The target is the ribonuclease E inhibitor RraB, or possibly one domain of it, from an unclassified Nocardioides. The binder is a nanobody, numbered sequentially rather than by an antibody scheme. All structures and outcomes here are computed, and none has been confirmed by experiment.

Target sequence: MPIERPRPPQRPFDTGHAGDDEQLTQMSEQRHLVTPRRWTHFLFFPDEAVAHAVGAERGVEWQIDVLATPDSSGWTLQLTRDAVQVSALAVKQARADFTVLAQSRGGEYDGWRAWL

Starting design: QVQLVESGGGLVQAGGSLRLSCTASGRTSGITVIAWFRQAPGKERDRVSAILWKTGVTWYHDSVKGRFTISRDNAKNTVYLQMNSLKPEDTAVYYCAARVFLRPNTPDFEIYWGQGTQVTVSS

Folding the sequences together gives this model.
């Protein structure tokens, strides 16, 4: 049998956000950090009009979807870009930028997903 | 898992006031939003008010603006809905709900509901 024990990263991800570090680790183990991905960010707003306004401001750079949460507690603005090389640096920068954006408009940054 | 317990409902005359309470217990560190909903007989459940857990930002449905105030006591994990100038149209079962991260700071959420508390406003 070949050696099967996965080799842990010599330098674990350290974006300053434990949830992001965990997601990056999982993606690394699945080899998802080596190919371009569809990258979606989730911003929550209690007010629908605000979600649409923020989305419109970003519509040149991002695919925009505004969806009511399933429980009607508010609205999720999804910002998506295709063919993105997701990296720890990109994740750290995105969290900082989208946190400021959401909070300045009375919302919250809920994080991100990456998929094919 | 989050448990929500509501209290403060009852019967009140039009023009009166009630204060509803919603106390959260369990894994409360993942709560992102607490909201109050109401459902009158034969109607869909509507969102009345909401408060963002971390920032304290509030939201009100237009039908209650100026009459209802949502607030929170961080030390008690409790959210209040102060309802003033009550009208018969406010008669409903009131529910609190918590939007909670399924995993820390990922975009997966679960919604937890209280049992509901009846508010009846007589003319």
């Amino acid at each position: 049998m070949p050696i099967e024990r996965p080799r842990p990263p010599q330098r674990p991800f350290d974006t300053g956000h434990a949830g992001d570090d965990e997601q990056l680790t999982q993606m690394s183990e699945q080899r998802h950090l080596v190919t371009p991905r569809r990258w979606t960010h989730f911003l929550f707003f209690p007010d629908e009009a605000v979600a649409h306004a923020v989305g419109a401001e970003r519509g040149v750079e991002w695919q925009i979807d505004v969806l009511a949460t399933p429980d009607s507690s508010g609205w999720t603005l999804q910002l998506t870009r295709d063919a993105v090389q997701v990296s720890a640096l990109a994740v750290k920068q995105a969290r900082a930028d989208f946190t400021v954006l959401a909070q300045s408009r009375g919302g919250e940054y809920d994080g991100w997903r990456a998929w094919l | 898992q989050v448990q929500l317990v509501e209290s403060g409902g009852g019967l009140v005359q039009a023009g009166g006031s009630l204060r509803l309470s919603c106390t959260a217990s369990g894994r409360t560190s993942g709560i992102t939003v607490i909201a109050w909903f109401r459902q009158a007989p034969g109607k869909e459940r509507d969102r009345v008010s909401a408060i963002l857990w971390k920032t304290g930002v509030t939201w009100y449905h237009d039908s209650v603006k100026g009459r209802f105030t949502i607030s929170r006591d961080n030390a008690k994990n409790t959210v209040y809905l102060q309802m003033n100038s009550l009208k018969p149209e406010d008669t409903a079962v009131y529910y609190c709900a918590a939007r909670v991260f399924l995993r820390p700071n990922t975009p997966d959420f679960e919604i937890y509901w209280g049992q509901g508390t009846q508010v009846t406003v007589s003319s």

The starting design lies across target strands and their flanking loops. In CDR3, R99 and D108 form salt bridges with target D110 and R113, while F101 and F109 rest against D110. Binder P107 covers F42, W112 and R113, N105 hydrogen-bonds to H17, and I111 meets D71. Target F44 is contacted by R99 and by V33 of CDR1. CDR2 residues L52, V57 and W59 cover the target loops at P46–D47 and G106–G107. From the framework, F37 touches target S72, and R47 hydrogen-bonds to the backbone of P46, S72 and S73.

Each design is made from, and compared with, the best one so far, called the parent.

## Design 1

The binder is modified through T32Q and T106S, and its predicted affinity falls sharply. In the parent, T32 of CDR1 only grazes target E108, and T106 of CDR3 grazes D110. The variant has no reliable pose, and such faint contacts do not explain the loss. The starting design remains the parent.

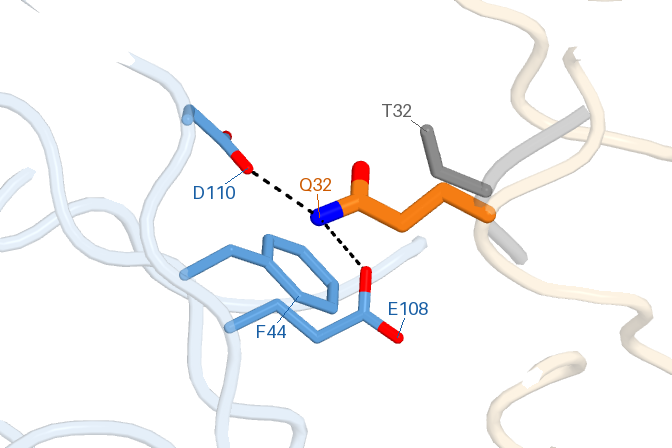
T32Q is shown near target F44, E108 and D110, with the old side chain gray, the new one orange and target residues blue. In every panel, a dashed line is a polar contact in that particular model; only those that persist from model to model count as bonds in the text.

## Design 2

The G30S, T32Q and F101R mutant should bind more avidly than the parent. In CDR1, Q32 now lies against target F44 and hydrogen-bonds to E108 and D110, while position 30 makes no lasting contact with either side chain. In CDR3, R101 replaces an aromatic contact with D110 by a salt bridge. Binder R99 gains contact with target S73, and R47 loses its bond to S72.

A hydrogen-bond donor and a positive charge plausibly suit this acidic strand, although no change is tested alone. Q32 is evidently compatible with the site, which casts suspicion on T106S, or the pairing, in design 1. All three changes are carried forward.

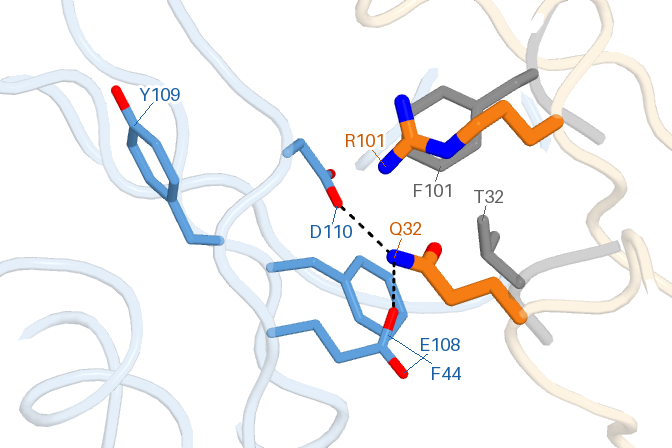
T32Q and F101R are shown with target F44, E108, Y109 and D110.

## Design 3

When F109W and I111W are put into CDR3, predicted affinity falls. W109 rests on target D110 as the phenylalanine did, and W111 extends its contact from D71 to P70. However, binder R99 loses its contacts with D71 and S73, including the D71 salt bridge. The bulkier rings may crowd it away from that loop, and neither is kept.

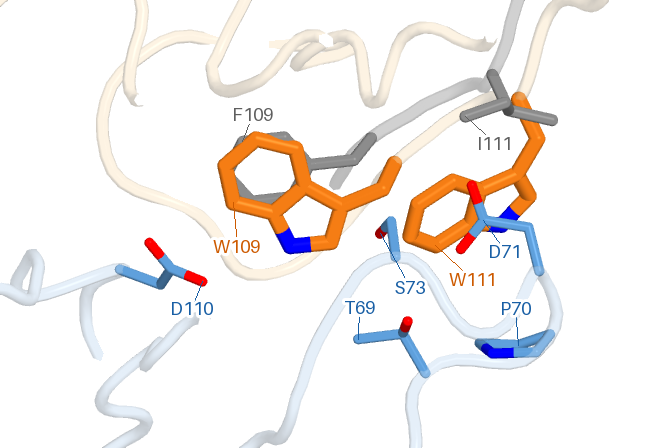
I111W and F109W are shown with target T69, P70, D71, S73 and D110.

## Design 4

The binder with R99T, P104H and P107D in CDR3 should bind far less avidly than the parent. No dependable pose emerges. Threonine is probably too short to replace R99, which touches target F44, T69 and S73 and pairs with D71 and D110. P107D puts an acid where proline rested against target R113 and the acidic D110. P104 only brushes H17 and G19, but removing both prolines may loosen the loop.

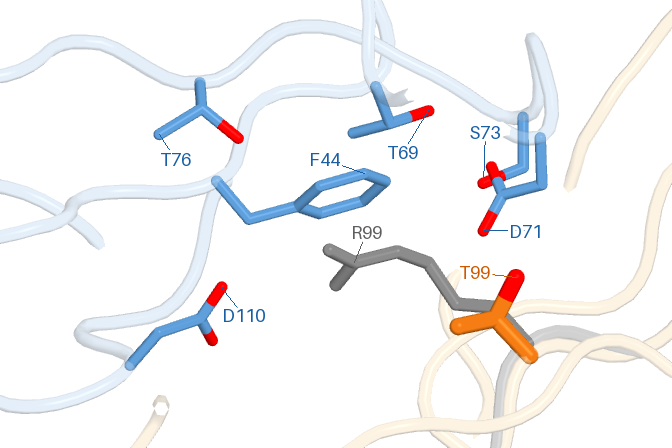
R99T is overlaid on the parent's pose, near target F44, D71, S73 and D110.

## Design 5

Modeled here are N105Y and F109I, which appear to impair binding severely. In the parent's CDR3, N105 sits against G19 in a target helix, and F109 against D110. Tyrosine may be too large for the first spot, and isoleucine may fill the second poorly. With no settled pose, these possibilities cannot be separated.

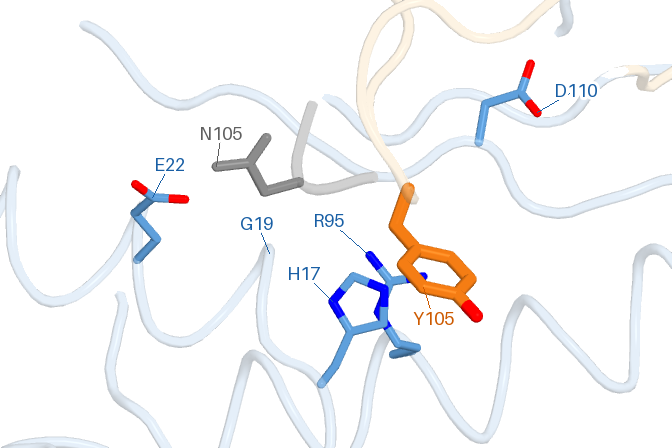
N105Y is overlaid on the parent's pose, near target H17, G19 and D110.

## Design 6

With P104Y and D108S in CDR3, the binder is predicted to roughly match the parent. Y104 only skims target H17, much as the proline did. S108 gives up the salt bridge with target R113, and binder P107 also loses touch with that arginine. The salt bridge therefore seems dispensable here, unless the tyrosine compensates. The parent is retained.

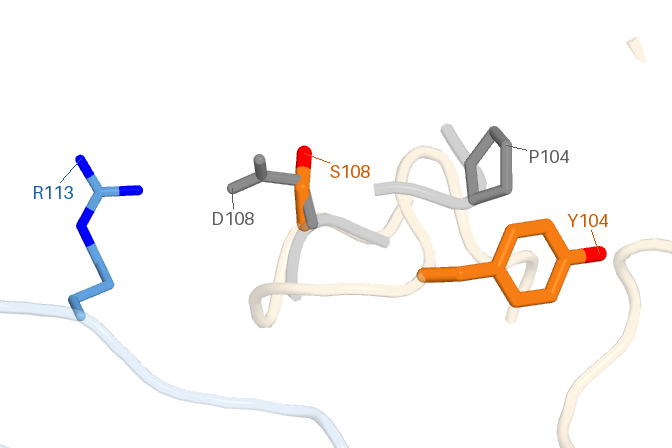
P104Y and D108S are shown with target R113.

## Design 7

Through D108L and I111L, the binder's computed affinity drops steeply, and its placement becomes uncertain. Loss of the bridge to target R113 is an unlikely sole cause, since design 6 tolerates it. Leucine may instead be too hydrophobic at position 108, or its different branching at 111 may disturb the fit against target D71.

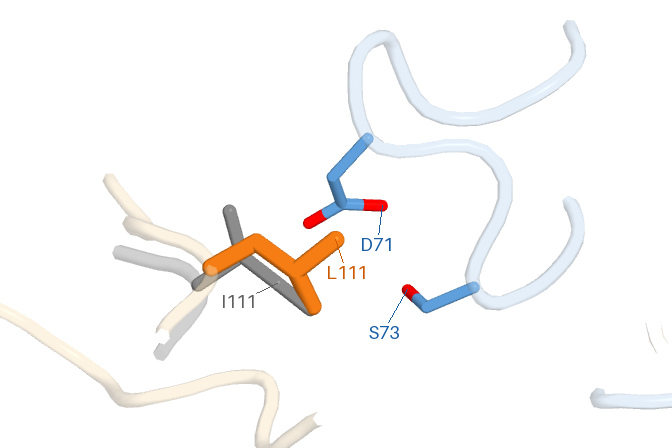
I111L is shown beside target D71 and S73.

## Design 8

The Q32V and R99M mutant should bind much less avidly than the parent. Valine cannot make the hydrogen bonds from Q32 to target E108 and D110, and methionine cannot make the salt bridges from R99 to D71 and D110. No convincing pose is found, perhaps because the acidic patch loses both partners at once.

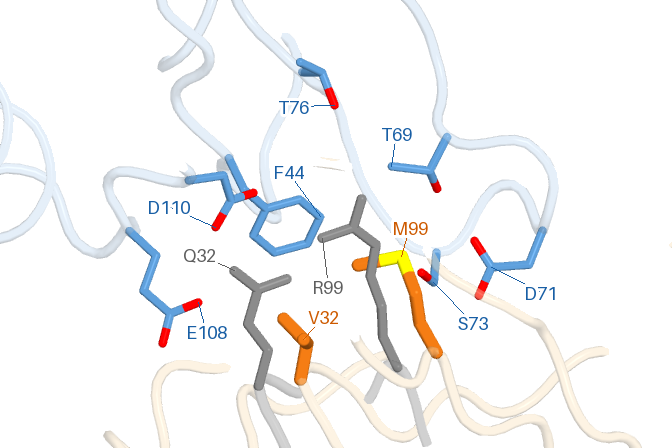
R99M and Q32V are shown with target F44, D71, E108 and D110.

## Design 9

When R101G and P104F enter CDR3, predicted affinity falls heavily and the pose is unresolved. Glycine removes the R101 salt bridge with target D110 and makes the backbone more flexible. Position 104 lies at the rim and accepts an aromatic ring in design 6, so R101G is the likelier cause.

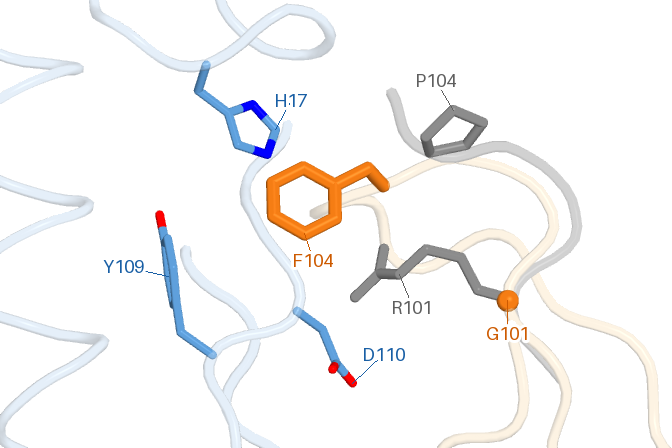
R101G and P104F are overlaid on the parent's pose, near target H17, Y109 and D110.

## Design 10

The binder with L52F and D108S should bind far less avidly than the parent, and it has no well-defined pose. D108S is tolerated in design 6, albeit alongside P104Y, so suspicion falls on CDR2. There L52 fits against target F44 and G107, where a rigid ring may lack room.

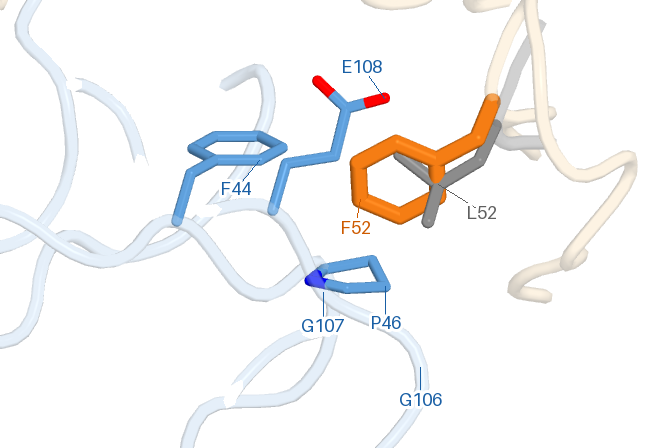
L52F is shown with target F44, P46, G107 and E108.

## Design 11

This design models R99F and I111K, which appear to enhance binding greatly. F99 gives up the arginine's salt bridges and its contacts with target F44 and T69, but still lies against D71 and S73. K111 keeps the isoleucine's contact with D71 and adds a hydrogen bond to that residue's backbone. Elsewhere in CDR3, new backbone-to-backbone hydrogen bonds join binder N105 to target W112 and binder T106 to target D110.

The pair may let CDR3 settle along the target strand while keeping a positive charge near the D71 loop. Neither change can be credited alone, and both are carried forward.

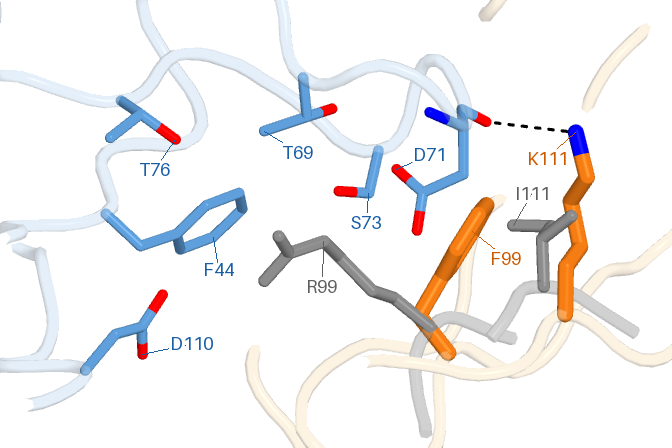
R99F and I111K are shown with target F44, D71, S73 and D110.

## Design 12

With V57H, T106W and P107Y in place, the binder is expected to underperform the parent badly. H57 in CDR2 still touches target G106, but the pose shifts. W106 lies against target L67 and P70 instead of bonding to the D110 backbone, and Y107 leaves the proline's site on F42 and R113, merely brushing P70. Binder R101 loses a salt bridge with E108, and L52 moves from P46 and E108 to F44. The large rings probably cannot fit where CDR3 meets the strand.

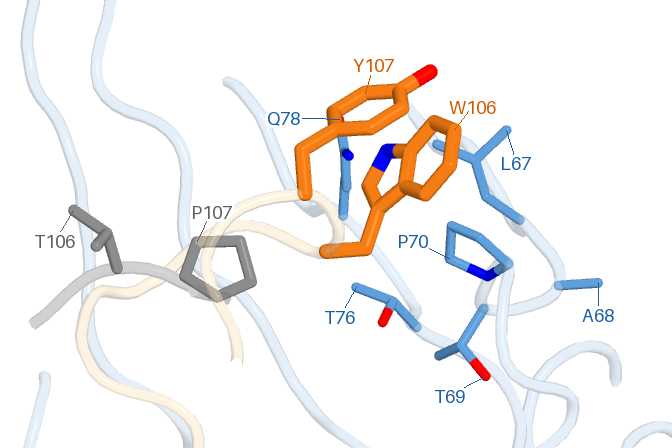
T106W and P107Y are shown near target L67, T69 and P70, with the parent overlaid on the new pose.

## Design 13

The binder is altered through V57Y and K111T, and its modeled affinity falls sharply, leaving no trustworthy pose. Threonine is probably too short to reproduce the bond from K111 to the target D71 backbone. Tyrosine also adds considerable bulk where V57 meets target G106, so either change could be responsible.

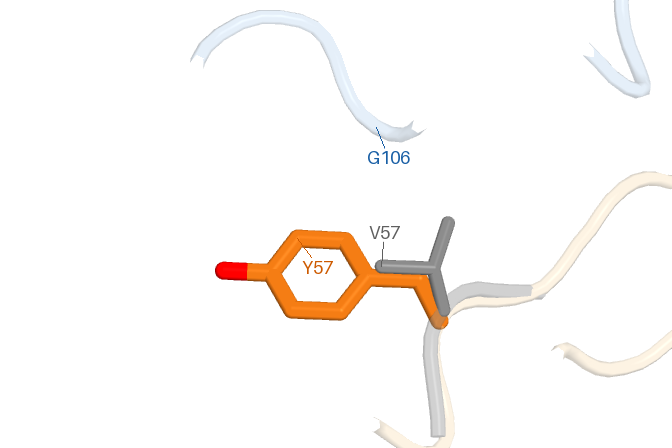
V57Y is overlaid on the parent's pose beside target G106.

## Design 14

The W59P, R101M and N105T mutant should bind far less avidly than the parent. Proline removes the broad ring covering target P46 and D47 and may distort CDR2. Methionine cannot pair with E108 and D110 as R101 does, and threonine may miss the bond from N105 to the target G19 backbone. The pose is undetermined, so the loss cannot be apportioned.

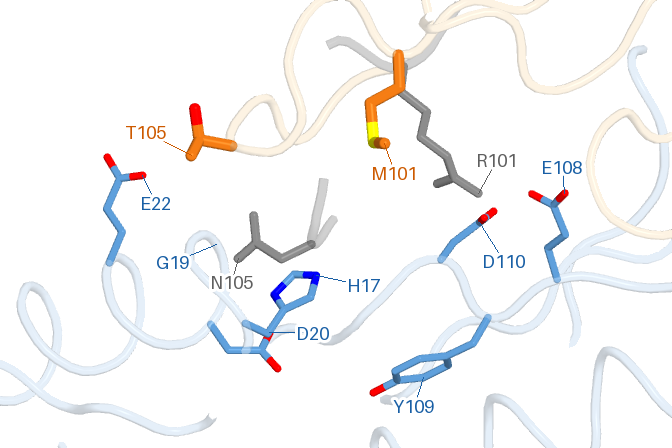
N105T and R101M are overlaid on the parent's pose, near target G19, E108 and D110.

## Design 15

When Q32L, L52K and F109L are introduced, predicted affinity drops greatly and no credible pose remains. L32 cannot hydrogen-bond to target E108 and D110, and L109 removes the ring that rests on D110. K52 might seem suited to nearby E108, but it also brings a charge against P46 and G107, where leucine may fit better.

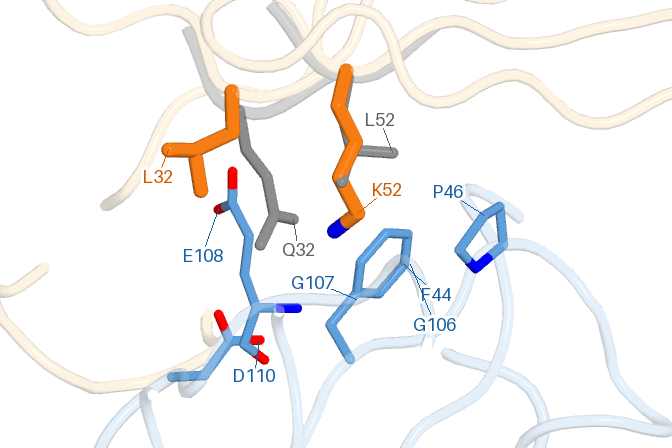
L52K and Q32L are overlaid on the parent's pose, near target F44, P46, E108 and D110.

## Design 16

The binder with F99R, T106I and K111V should bind much less avidly than the parent. R99 regains its salt bridges with target D71 and D110. However, I106 touches R113 and lacks the backbone bond to D110, and V111 contacts D71 without a hydrogen bond. As in design 12, binder R101 loses its bridge to E108, and L52 slips toward F44. The restored charge pairs apparently do not make up for this altered seating.

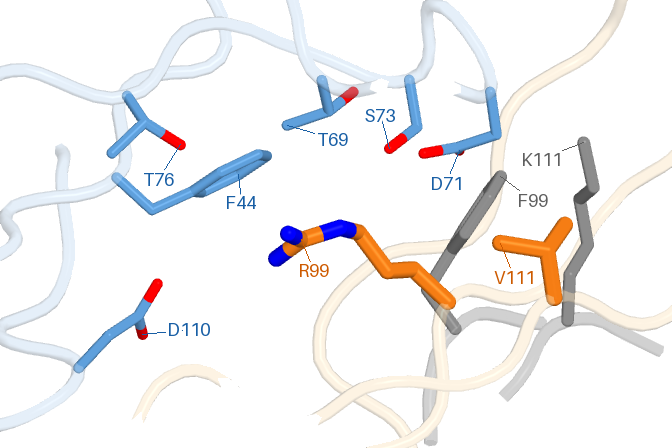
F99R and K111V are shown with target F44, T69, D71 and D110.

## Design 17

The changes modeled are V33I, L52Y and P104Q, and they appear to impair binding severely, with no clear pose. I33 adds bulk against target F44, and Y52 puts a ring where leucine meets P46, G107 and E108. Position 104 is peripheral, so crowding by the other two seems more likely, echoing L52F.

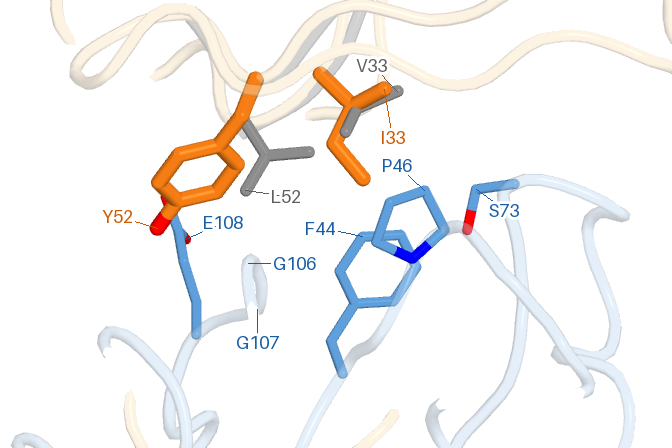
L52Y and V33I are overlaid on the parent's pose, near target F44, P46, G107 and E108.

## What the predictions favor

Design 11 is the best overall, carrying G30S, T32Q, R99F, F101R and I111K. Its interface is modeled with confidence, and it is predicted to bind far better than the starting design.

Final design: QVQLVESGGGLVQAGGSLRLSCTASGRTSSIQVIAWFRQAPGKERDRVSAILWKTGVTWYHDSVKGRFTISRDNAKNTVYLQMNSLKPEDTAVYYCAAFVRLRPNTPDFEKYWGQGTQVTVSS

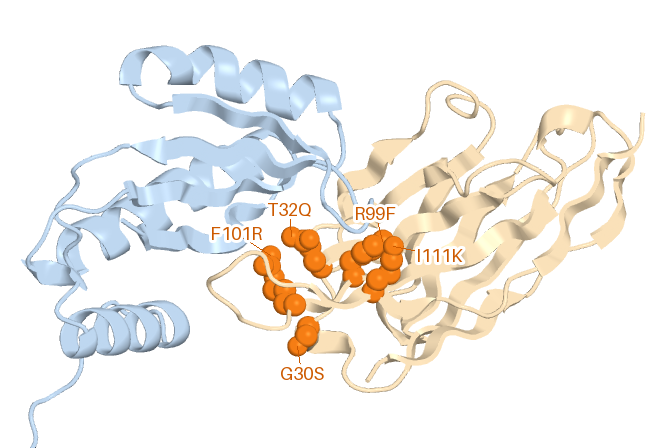
The final complex is shown with the target pale blue, the binder pale orange and the changed side chains as orange spheres.

The predictions favor a hydrogen-bond donor and a positive charge facing target E108 and D110, supplied by binder Q32 and R101. At the target's D71–S73 loop, they favor aromatic F99 paired with K111, which is long enough to reach the backbone. Between these sites and the rim, N105, T106 and P107 follow the target strand, the first two through backbone hydrogen bonds, and F109 rests on D110. Medium or small aliphatic residues at binder positions 33, 52 and 57, together with W59, cover target F44 and the adjacent loops. Position 104 and the D108 salt bridge appear less critical.

Because changes come in groups, each preference is an inference. The predictions argue against large rings at 52, 105–107 and 111, against removing the polar side chains at 32 and 101, and against trading backbone hydrogen bonds for extra salt bridges.